# A minibinder interface on translation initiation factor 5A

The binder covered a surface of strands and loops on translation initiation factor 5A from *Methanococcus aeolicus*, where phenylalanine, methionine and leucine side chains lay among polar and acidic groups. All structures and outcomes came from computational prediction, and none was measured in a laboratory.

Target sequence: MPGTKPVELGSLKVGQYIVIDEVPCRIVDMTKSKPGKHGGAKIRLTAMGLFENVKKEHVGPTSSRADVPLIDKRKGQVLSIMGDLVQIMDLETFDTLEIPMPEDVEEIDSGMEVEYFEAVGRYKITRVISK

Starting minibinder, 69 residues: HMSEEEEAQEVEDKRIIREPLSDALEALAKNGGSMSEEDIVAEMEKDPKGREAAEKFERMVARKKAKAQ

Predicted complex (target, then binder):
Amino acid sequence: MPGTKPVELGSLKVGQYIVIDEVPCRIVDMTKSKPGKHGGAKIRLTAMGLFENVKKEHVGPTSSRADVPLIDKRKGQVLSIMGDLVQIMDLETFDTLEIPMPEDVEEIDSGMEVEYFEAVGRYKITRVISK
Amino acid sequence: HMSEEEEAQEVEDKRIIREPLSDALEALAKNGGSMSEEDIVAEMEKDPKGREAAEKFERMVARKKAKAQ
């Protein structure tokens, strides 16, 4: 999957990111177990989608491959509100983007500065920096 | 594929654009409502010192639109 890097599953911790079933997620719970004296350790994790309100679970050996989404945090200024979309201008690249209005952030209006991120070709506004 | 020379020019253009753009966005935000790229350029051009920045900003936006097509 483009925009990801491979890591060893056992290297991940709660609060880090993982792609499960092509869904980029943040790990919220993680347990390790050894299923026998000679068996390799296994990890059971629970993660929440970065863009959707979905819960994902994954079980695998600590040595197995996991894909971690590359997260690009950026700042932008709100140009306009377009129904369910927020039009922003990135303050570093000057690109204009239309990003879904987040459900879990304070009211967003034109002229505000916001923090947002890009992962796997998708965007989400995470907080208001200044009004 | 950008050359080293093109990258250096883009960095310099962004440096020239950044402060007048920030001032224009702040001014437009105080007036409320939405703002378009045309509104931003017009606001930058109100100050003679901002006209060079507005020209470079407008060209940069036009180049990005052309590449996206």

In helix 1 of the binder, K14, I17 and L21 rested against target F94. Binder L21 also touched target M89, while L25 and A29 met target Q77 and G111, respectively. In the following loop, G33 made a backbone hydrogen bond to target S110, S34 touched target S80, and M35 lay against target L79 with their backbones hydrogen-bonded. From helix 3, F57 contacted target M89 and M60 contacted target F94, while K64 hydrogen-bonded to the backbone of target T93 and formed a salt bridge with target D95.

Each design was built from, and compared with, the current lead, initially the starting sequence. Residues below belong to the binder unless marked as the target's.

## Helix 1 and the following loop

I17F+L21N+M35V was predicted to weaken binding. It altered side chains that had contacted target F94, M89 and L79, and no reliable pose emerged. Asparagine at 21 put a polar amide where leucine had met nonpolar groups, a plausible cost that could not be separated from the other changes.

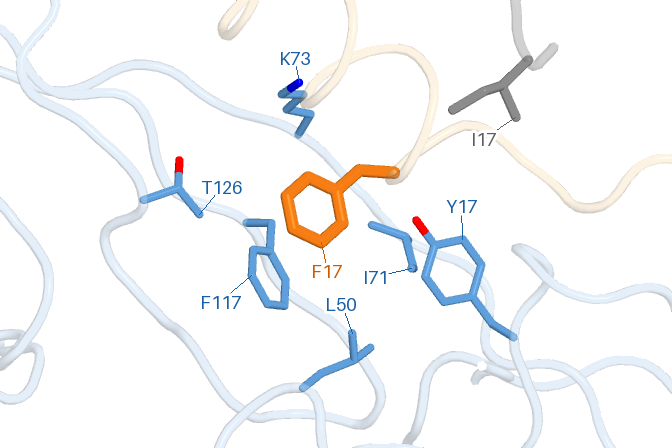
I17F is shown with the old binder overlaid on the new pose, the old side chain in gray, the new in orange and target residues, including Y17, L50 and F117, in blue. The close-ups each come from a single predicted structure, whose polar contacts are dashed; some don't hold up in repeat predictions, and the text doesn't count them.

With R18K+E26A+A42E, predicted binding was probably weaker. R18 had only grazed target L91, E92 and F94, while E26 in helix 1 and A42 in helix 2 had no consistent partner. The new pose was uncertain, and these sparse contacts did not explain the result.

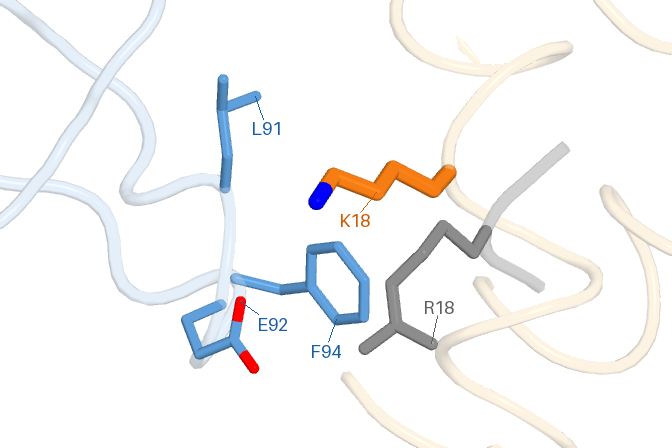
R18K is shown with target L91, E92 and F94.

S22T+D23P left predicted binding essentially unchanged, and the current lead was kept. Neither helix 1 position engaged the target steadily, before or after. Elsewhere, gains that included a hydrogen bond from R18 to the backbone of target E92 may have offset the loss of G33's bond to target S110 and M60's contact with target F94.

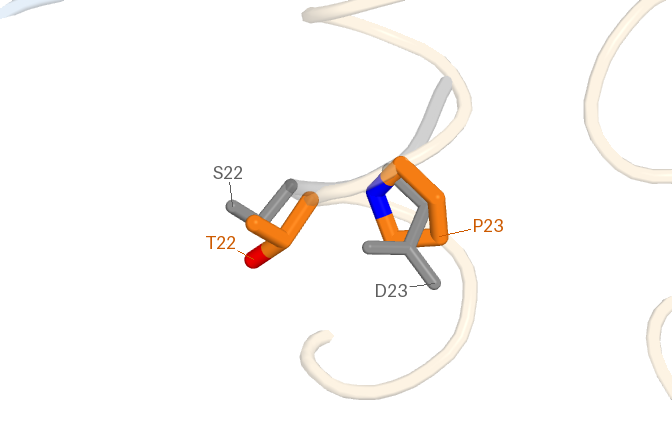
S22T+D23P is shown, with no target residue near enough to draw.

Predicted binding stayed about the same with L25T+S34N+M35L, which was not carried forward. The original residues had met target Q77, S80 and L79, respectively. Leucine preserved the nonpolar character of position 35, but the binder could not be placed with confidence, so it was unclear whether those contacts survived.

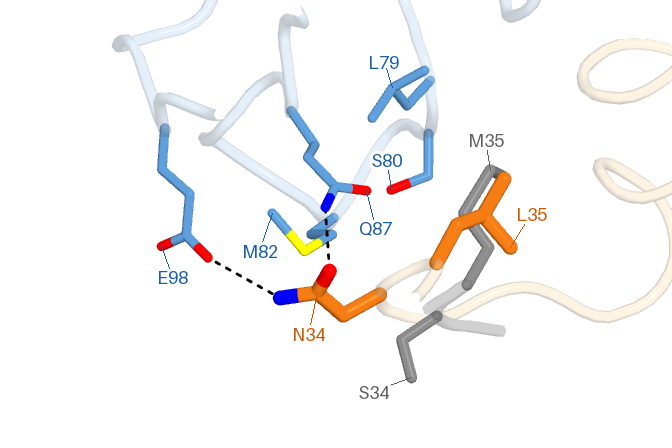
S34N+M35L is shown near target L79, S80 and M82, with the old binder overlaid on the new pose.

The L28N+S34P+E58L design was expected to be a weaker binder. Of the residues replaced, only S34 had a steady partner, target S80; L28 in helix 1 and E58 in helix 3 had none. Proline may have constrained the loop beside M35's backbone hydrogen bond, although no dependable pose was available to check this.

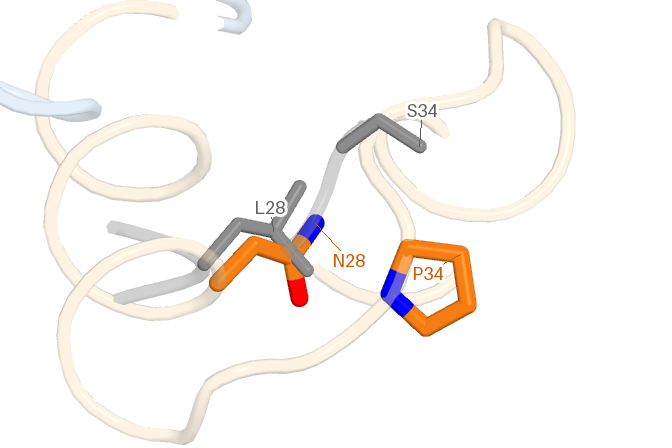
S34P+L28N is shown with the old binder overlaid on the new pose and no target residue near enough to draw.

I17V+S34P+I40M reduced predicted binding. It shortened a side chain that had rested on target F94, again put proline in the loop, and altered a helix 2 residue that had brushed target L79 and M89. The pose was unresolved. Both designs containing S34P had fared worse, which cast suspicion on that proline without isolating it.

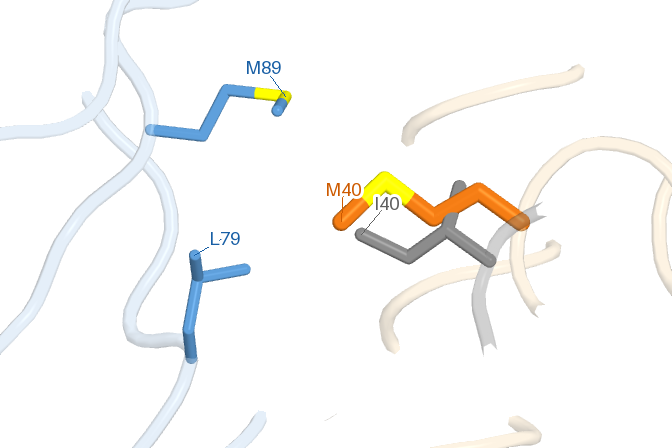
I40M is shown with target L79 and M89.

## The surroundings of target F94 and D95

The modelled interaction became weaker with K14T+K64V. K14 had lain against target F94, and K64 had engaged target T93 and D95. Threonine lacks lysine's reach, and valine's side chain can form neither a hydrogen bond nor a salt bridge. Either loss could have mattered, but the new contacts could not be assigned reliably.

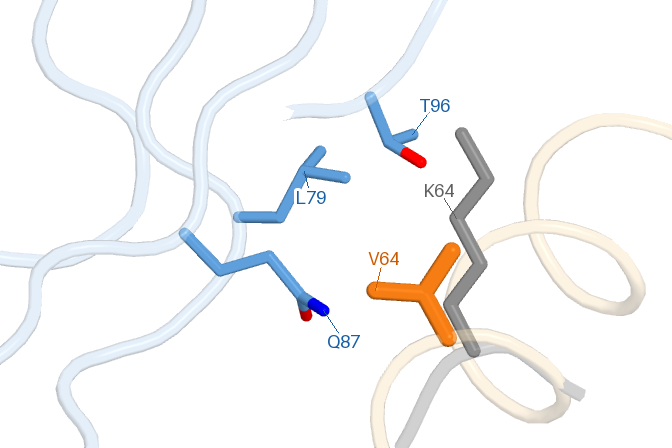
K64V is shown near target L79, Q87 and T96, with the old binder overlaid on the new pose.

For K14Y+M35L, predicted binding was weaker. Tyrosine replaced a flexible, positively charged chain beside target F94 with a bulky ring, while leucine replaced the methionine on target L79. No trustworthy pose resulted. Because M35L had already appeared in a neutral design, K14Y seemed the likelier cause.

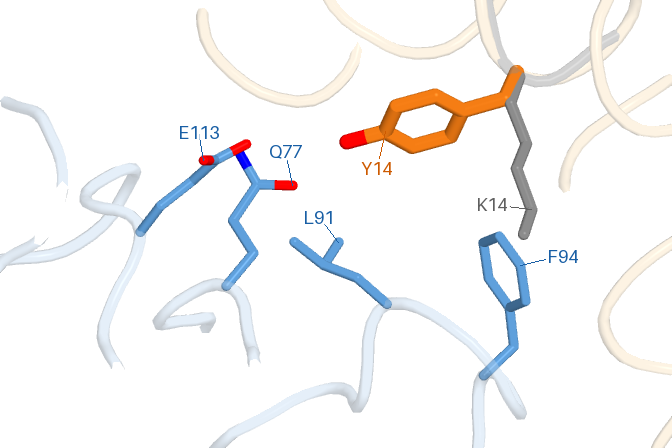
K14Y is shown near target Q77, L91, F94 and E113, with the old binder overlaid on the new pose.

L25N+K64F was predicted to weaken binding. Asparagine offered less nonpolar surface than the leucine that had met target Q77, and it generally suits helices less well. Phenylalanine, like valine earlier, removed the charge that had paired with target D95. With the binder's placement uncertain, both explanations remained open.

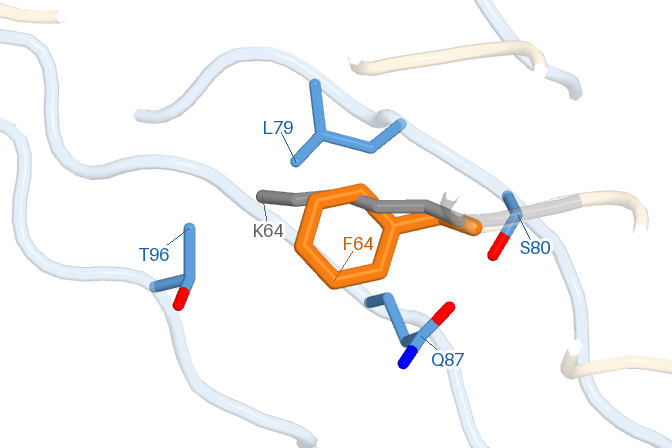
K64F is shown near target L79, S80, Q87 and T96, with the old binder overlaid on the new pose.

The K14Q+R18L+L21I design was expected to bind more weakly. It removed positive charges from the helix face directed at target F94 and changed the branching of the residue on target M89 and F94. The pose was poorly defined, so altered charge and altered shape were both possible causes.

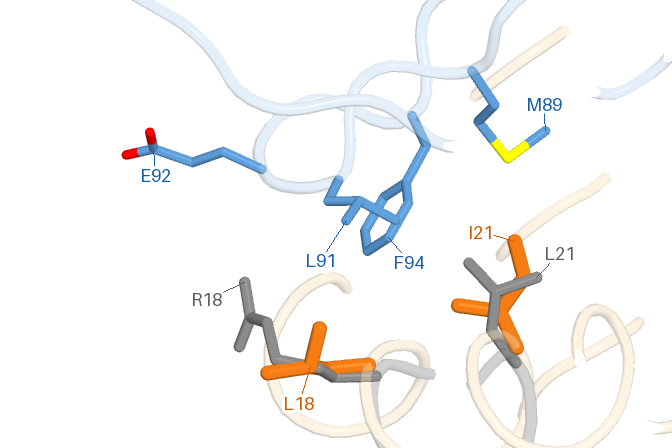
L21I+R18L is shown with target M89, L91, E92 and F94.

M35L+M60I made little difference to predicted binding, and the starting sequence remained the current lead. The methionines had contacted target L79 and F94, respectively. Similarly sized nonpolar residues may have been adequate substitutes, though the modelled arrangement was too uncertain to show it.

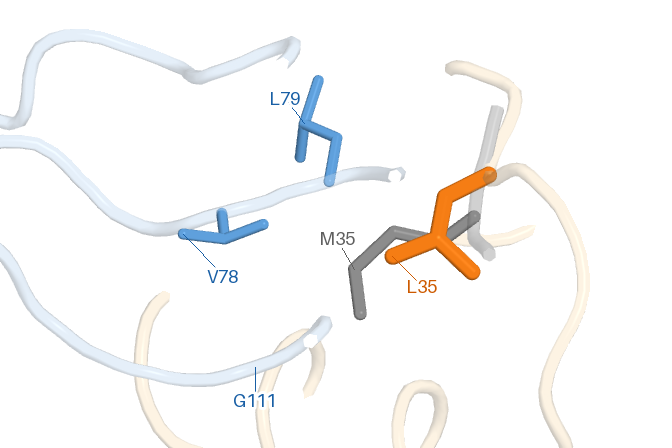
M35L is shown with target V78, L79 and G111.

## The nonpolar patch and its polar rim

With S22T+E26R, predicted binding was stronger, and this design became the current lead. Neither position had held a steady contact before. Now T22 lay against target Q77 and made a backbone hydrogen bond to it, while R26 reached target G111 and hydrogen-bonded to target S130. K14 gained a salt bridge with target E92, and R18 settled against target L91. The loop gave up its hydrogen bonds to target S110 and L79 and its contact with target S80.

Arginine's length and charge plausibly suited a region containing target E113 better than glutamate had. The earlier neutral design with S22T also pointed toward E26R, although the two changes may have cooperated.

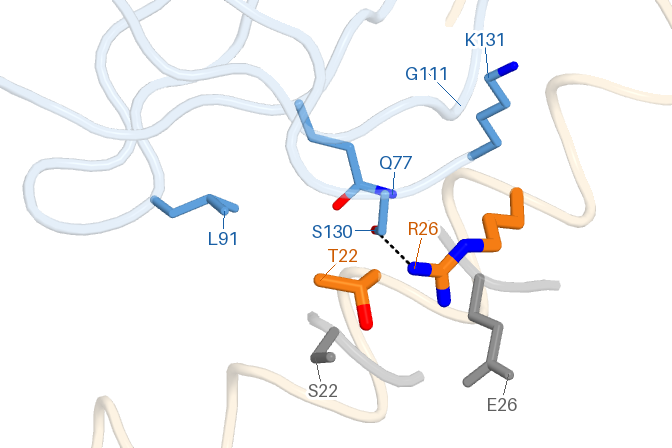
E26R+S22T is shown with target Q77, L91, G111, S130 and K131.

Predicted binding was effectively unchanged by V11E+D47N, which was not retained. Position 11 in helix 1, previously without a partner, now placed a negative charge near the likewise negative target E92; loop position 47 still had no steady contact. The salt bridge to target E92 passed from K14 to R18, and hydrogen bonds formed from R18 to the backbone of target L91 and from T22 to target Q77. Gains and costs may have cancelled.

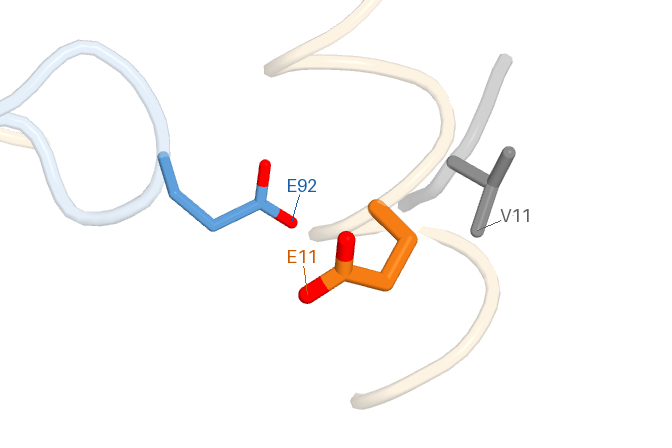
V11E is shown with target E92.

L21M+V61F weakened the modelled interaction. L21 had sat against target M89 and F94, while V61 in helix 3 had scarcely reached the latter. A flexible methionine may have fitted less well, or the added ring may have crowded the site, but there was no reliable pose to distinguish these possibilities.

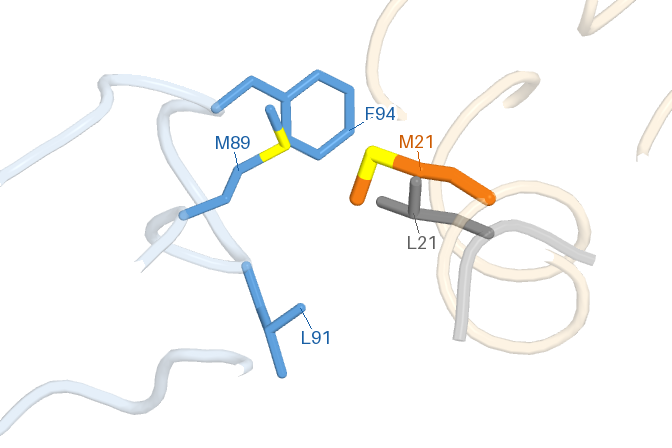
L21M is shown with target M89, L91 and F94.

E4P+E5A+V11E left predicted binding about level, and the current lead stayed in place. Positions 4 and 5, near the start of helix 1, had no steady target contact in either form. E11 again approached target E92, and R18 again took over the salt bridge from K14, with no evident net benefit.

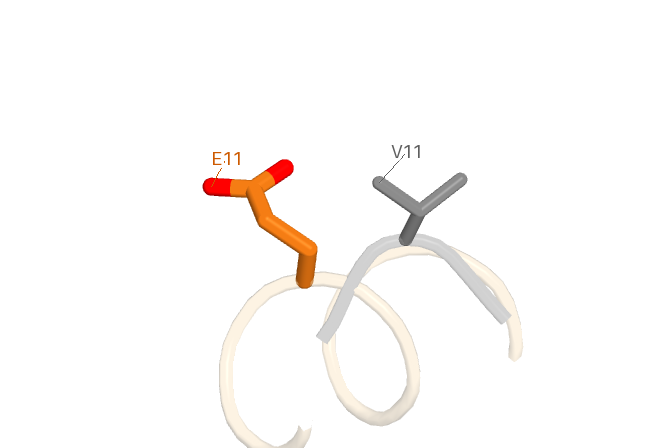
V11E is shown, with no target residue near enough to draw.

The V11E+V61Q design was expected to be a much stronger binder and became the current lead. Where valine had only skimmed target F94, glutamine hydrogen-bonded to its backbone. E11 sat near target E92, accompanied by the R18 and T22 bonds seen in the earlier V11E designs.

Because those designs had been neutral, V61Q was the likelier source of the gain, though it was never tested alone. Its long, amide-tipped side chain could satisfy a backbone group in a way that neither valine nor phenylalanine could.

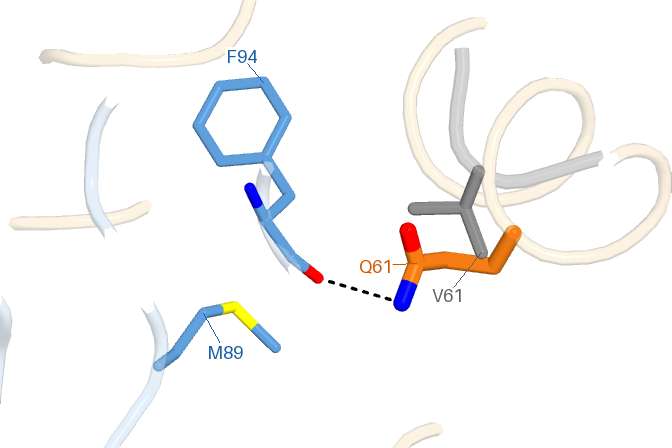
V61Q is shown with target M89 and F94.

## The outer and inner faces of helix 1

D23P+A27R+D47N improved predicted binding, and all three changes passed into the current lead. None of these positions touched the target steadily, before or after. Elsewhere, K14 regained its salt bridge with target E92, R18 met target F94 and T22 met target L91, while L21 lost contact with target M89 and T22 lost a hydrogen bond to target Q77.

The effect appeared indirect. Proline might have adjusted helix 1, or the more positive net charge might have suited this acidic surface. D23P and D47N had each occurred in neutral designs, and the contacts did not identify a responsible change.

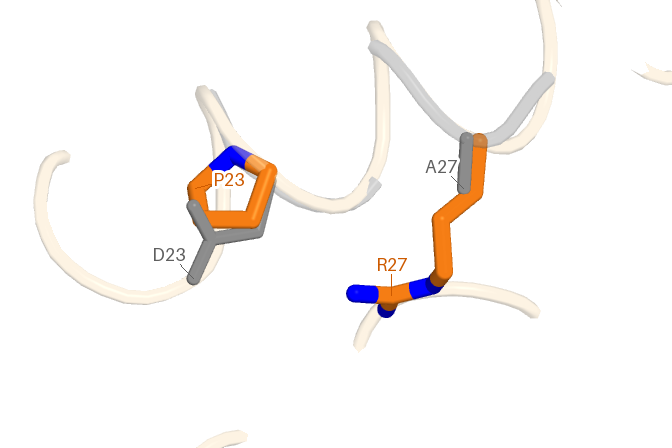
D23P+A27R is shown, with no target residue near enough to draw.

With K14V+I17V, predicted binding was far weaker. K14 had lain against target E92 and F94, forming both a salt bridge with the glutamate and a hydrogen bond to its backbone, and I17 had also rested on target F94. No dependable pose remained. The valines probably gave up reach and charge together, and their lower preference for helices may have added to the cost.

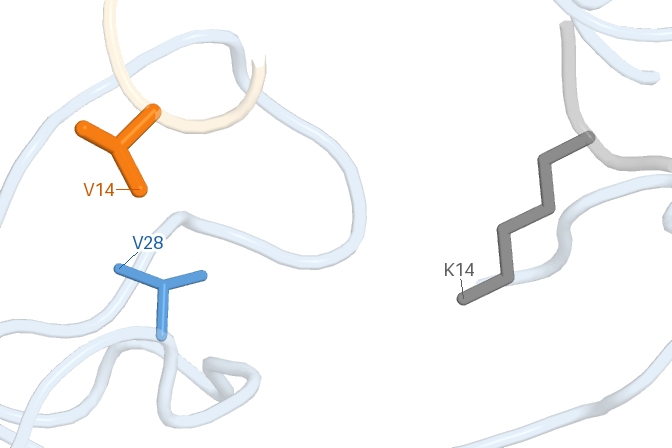
K14V is shown near target V28, with the old binder overlaid on the new pose.

## The whole interface

The best design overall carried V11E+S22T+D23P+E26R+A27R+D47N+V61Q. Its interface was modelled with confidence, and its predicted binding was far stronger than that of the starting sequence.

Final sequence: HMSEEEEAQEEEDKRIIREPLTPALRRLAKNGGSMSEEDIVAEMEKNPKGREAAEKFERMQARKKAKAQ

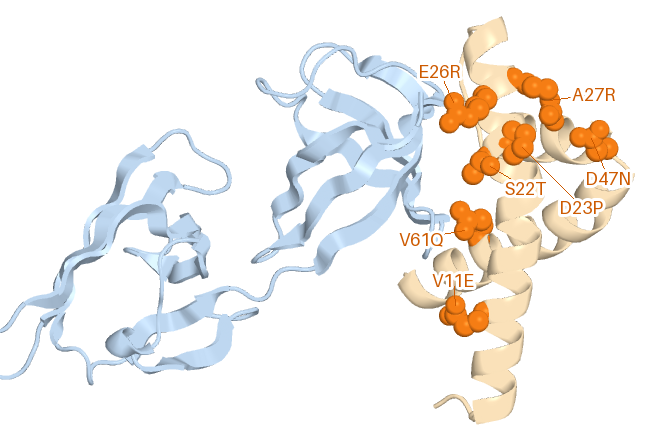
The final complex is shown with the target in pale blue, the binder in pale orange and side chains that differ from the start as orange spheres.

The predictions favored nonpolar cover over the target's hydrophobic patch: I17, L21, F57 and M60 around target F94, F57 on target M89, and L25 and M35 on target L79. Designs with leucine at 35, alongside either threonine at 25 or isoleucine at 60, were tolerated, although their poses were uncertain.

Around that patch, the predictions favored long polar or positively charged side chains. K14 and R18 paired with target E92, K64 with target D95, and R26 with target E113 while also bonding to target S130. Glutamine at 61 reached the backbone of target F94 and accompanied the largest gain, and the smaller T22 fitted against target Q77 and L91.

The predictions argued against replacing K14, I17, L21 or K64, and against proline at 34. Every design that did so had weaker predicted binding, even when the replacement was chemically similar, although each such change was tested only in combination with others.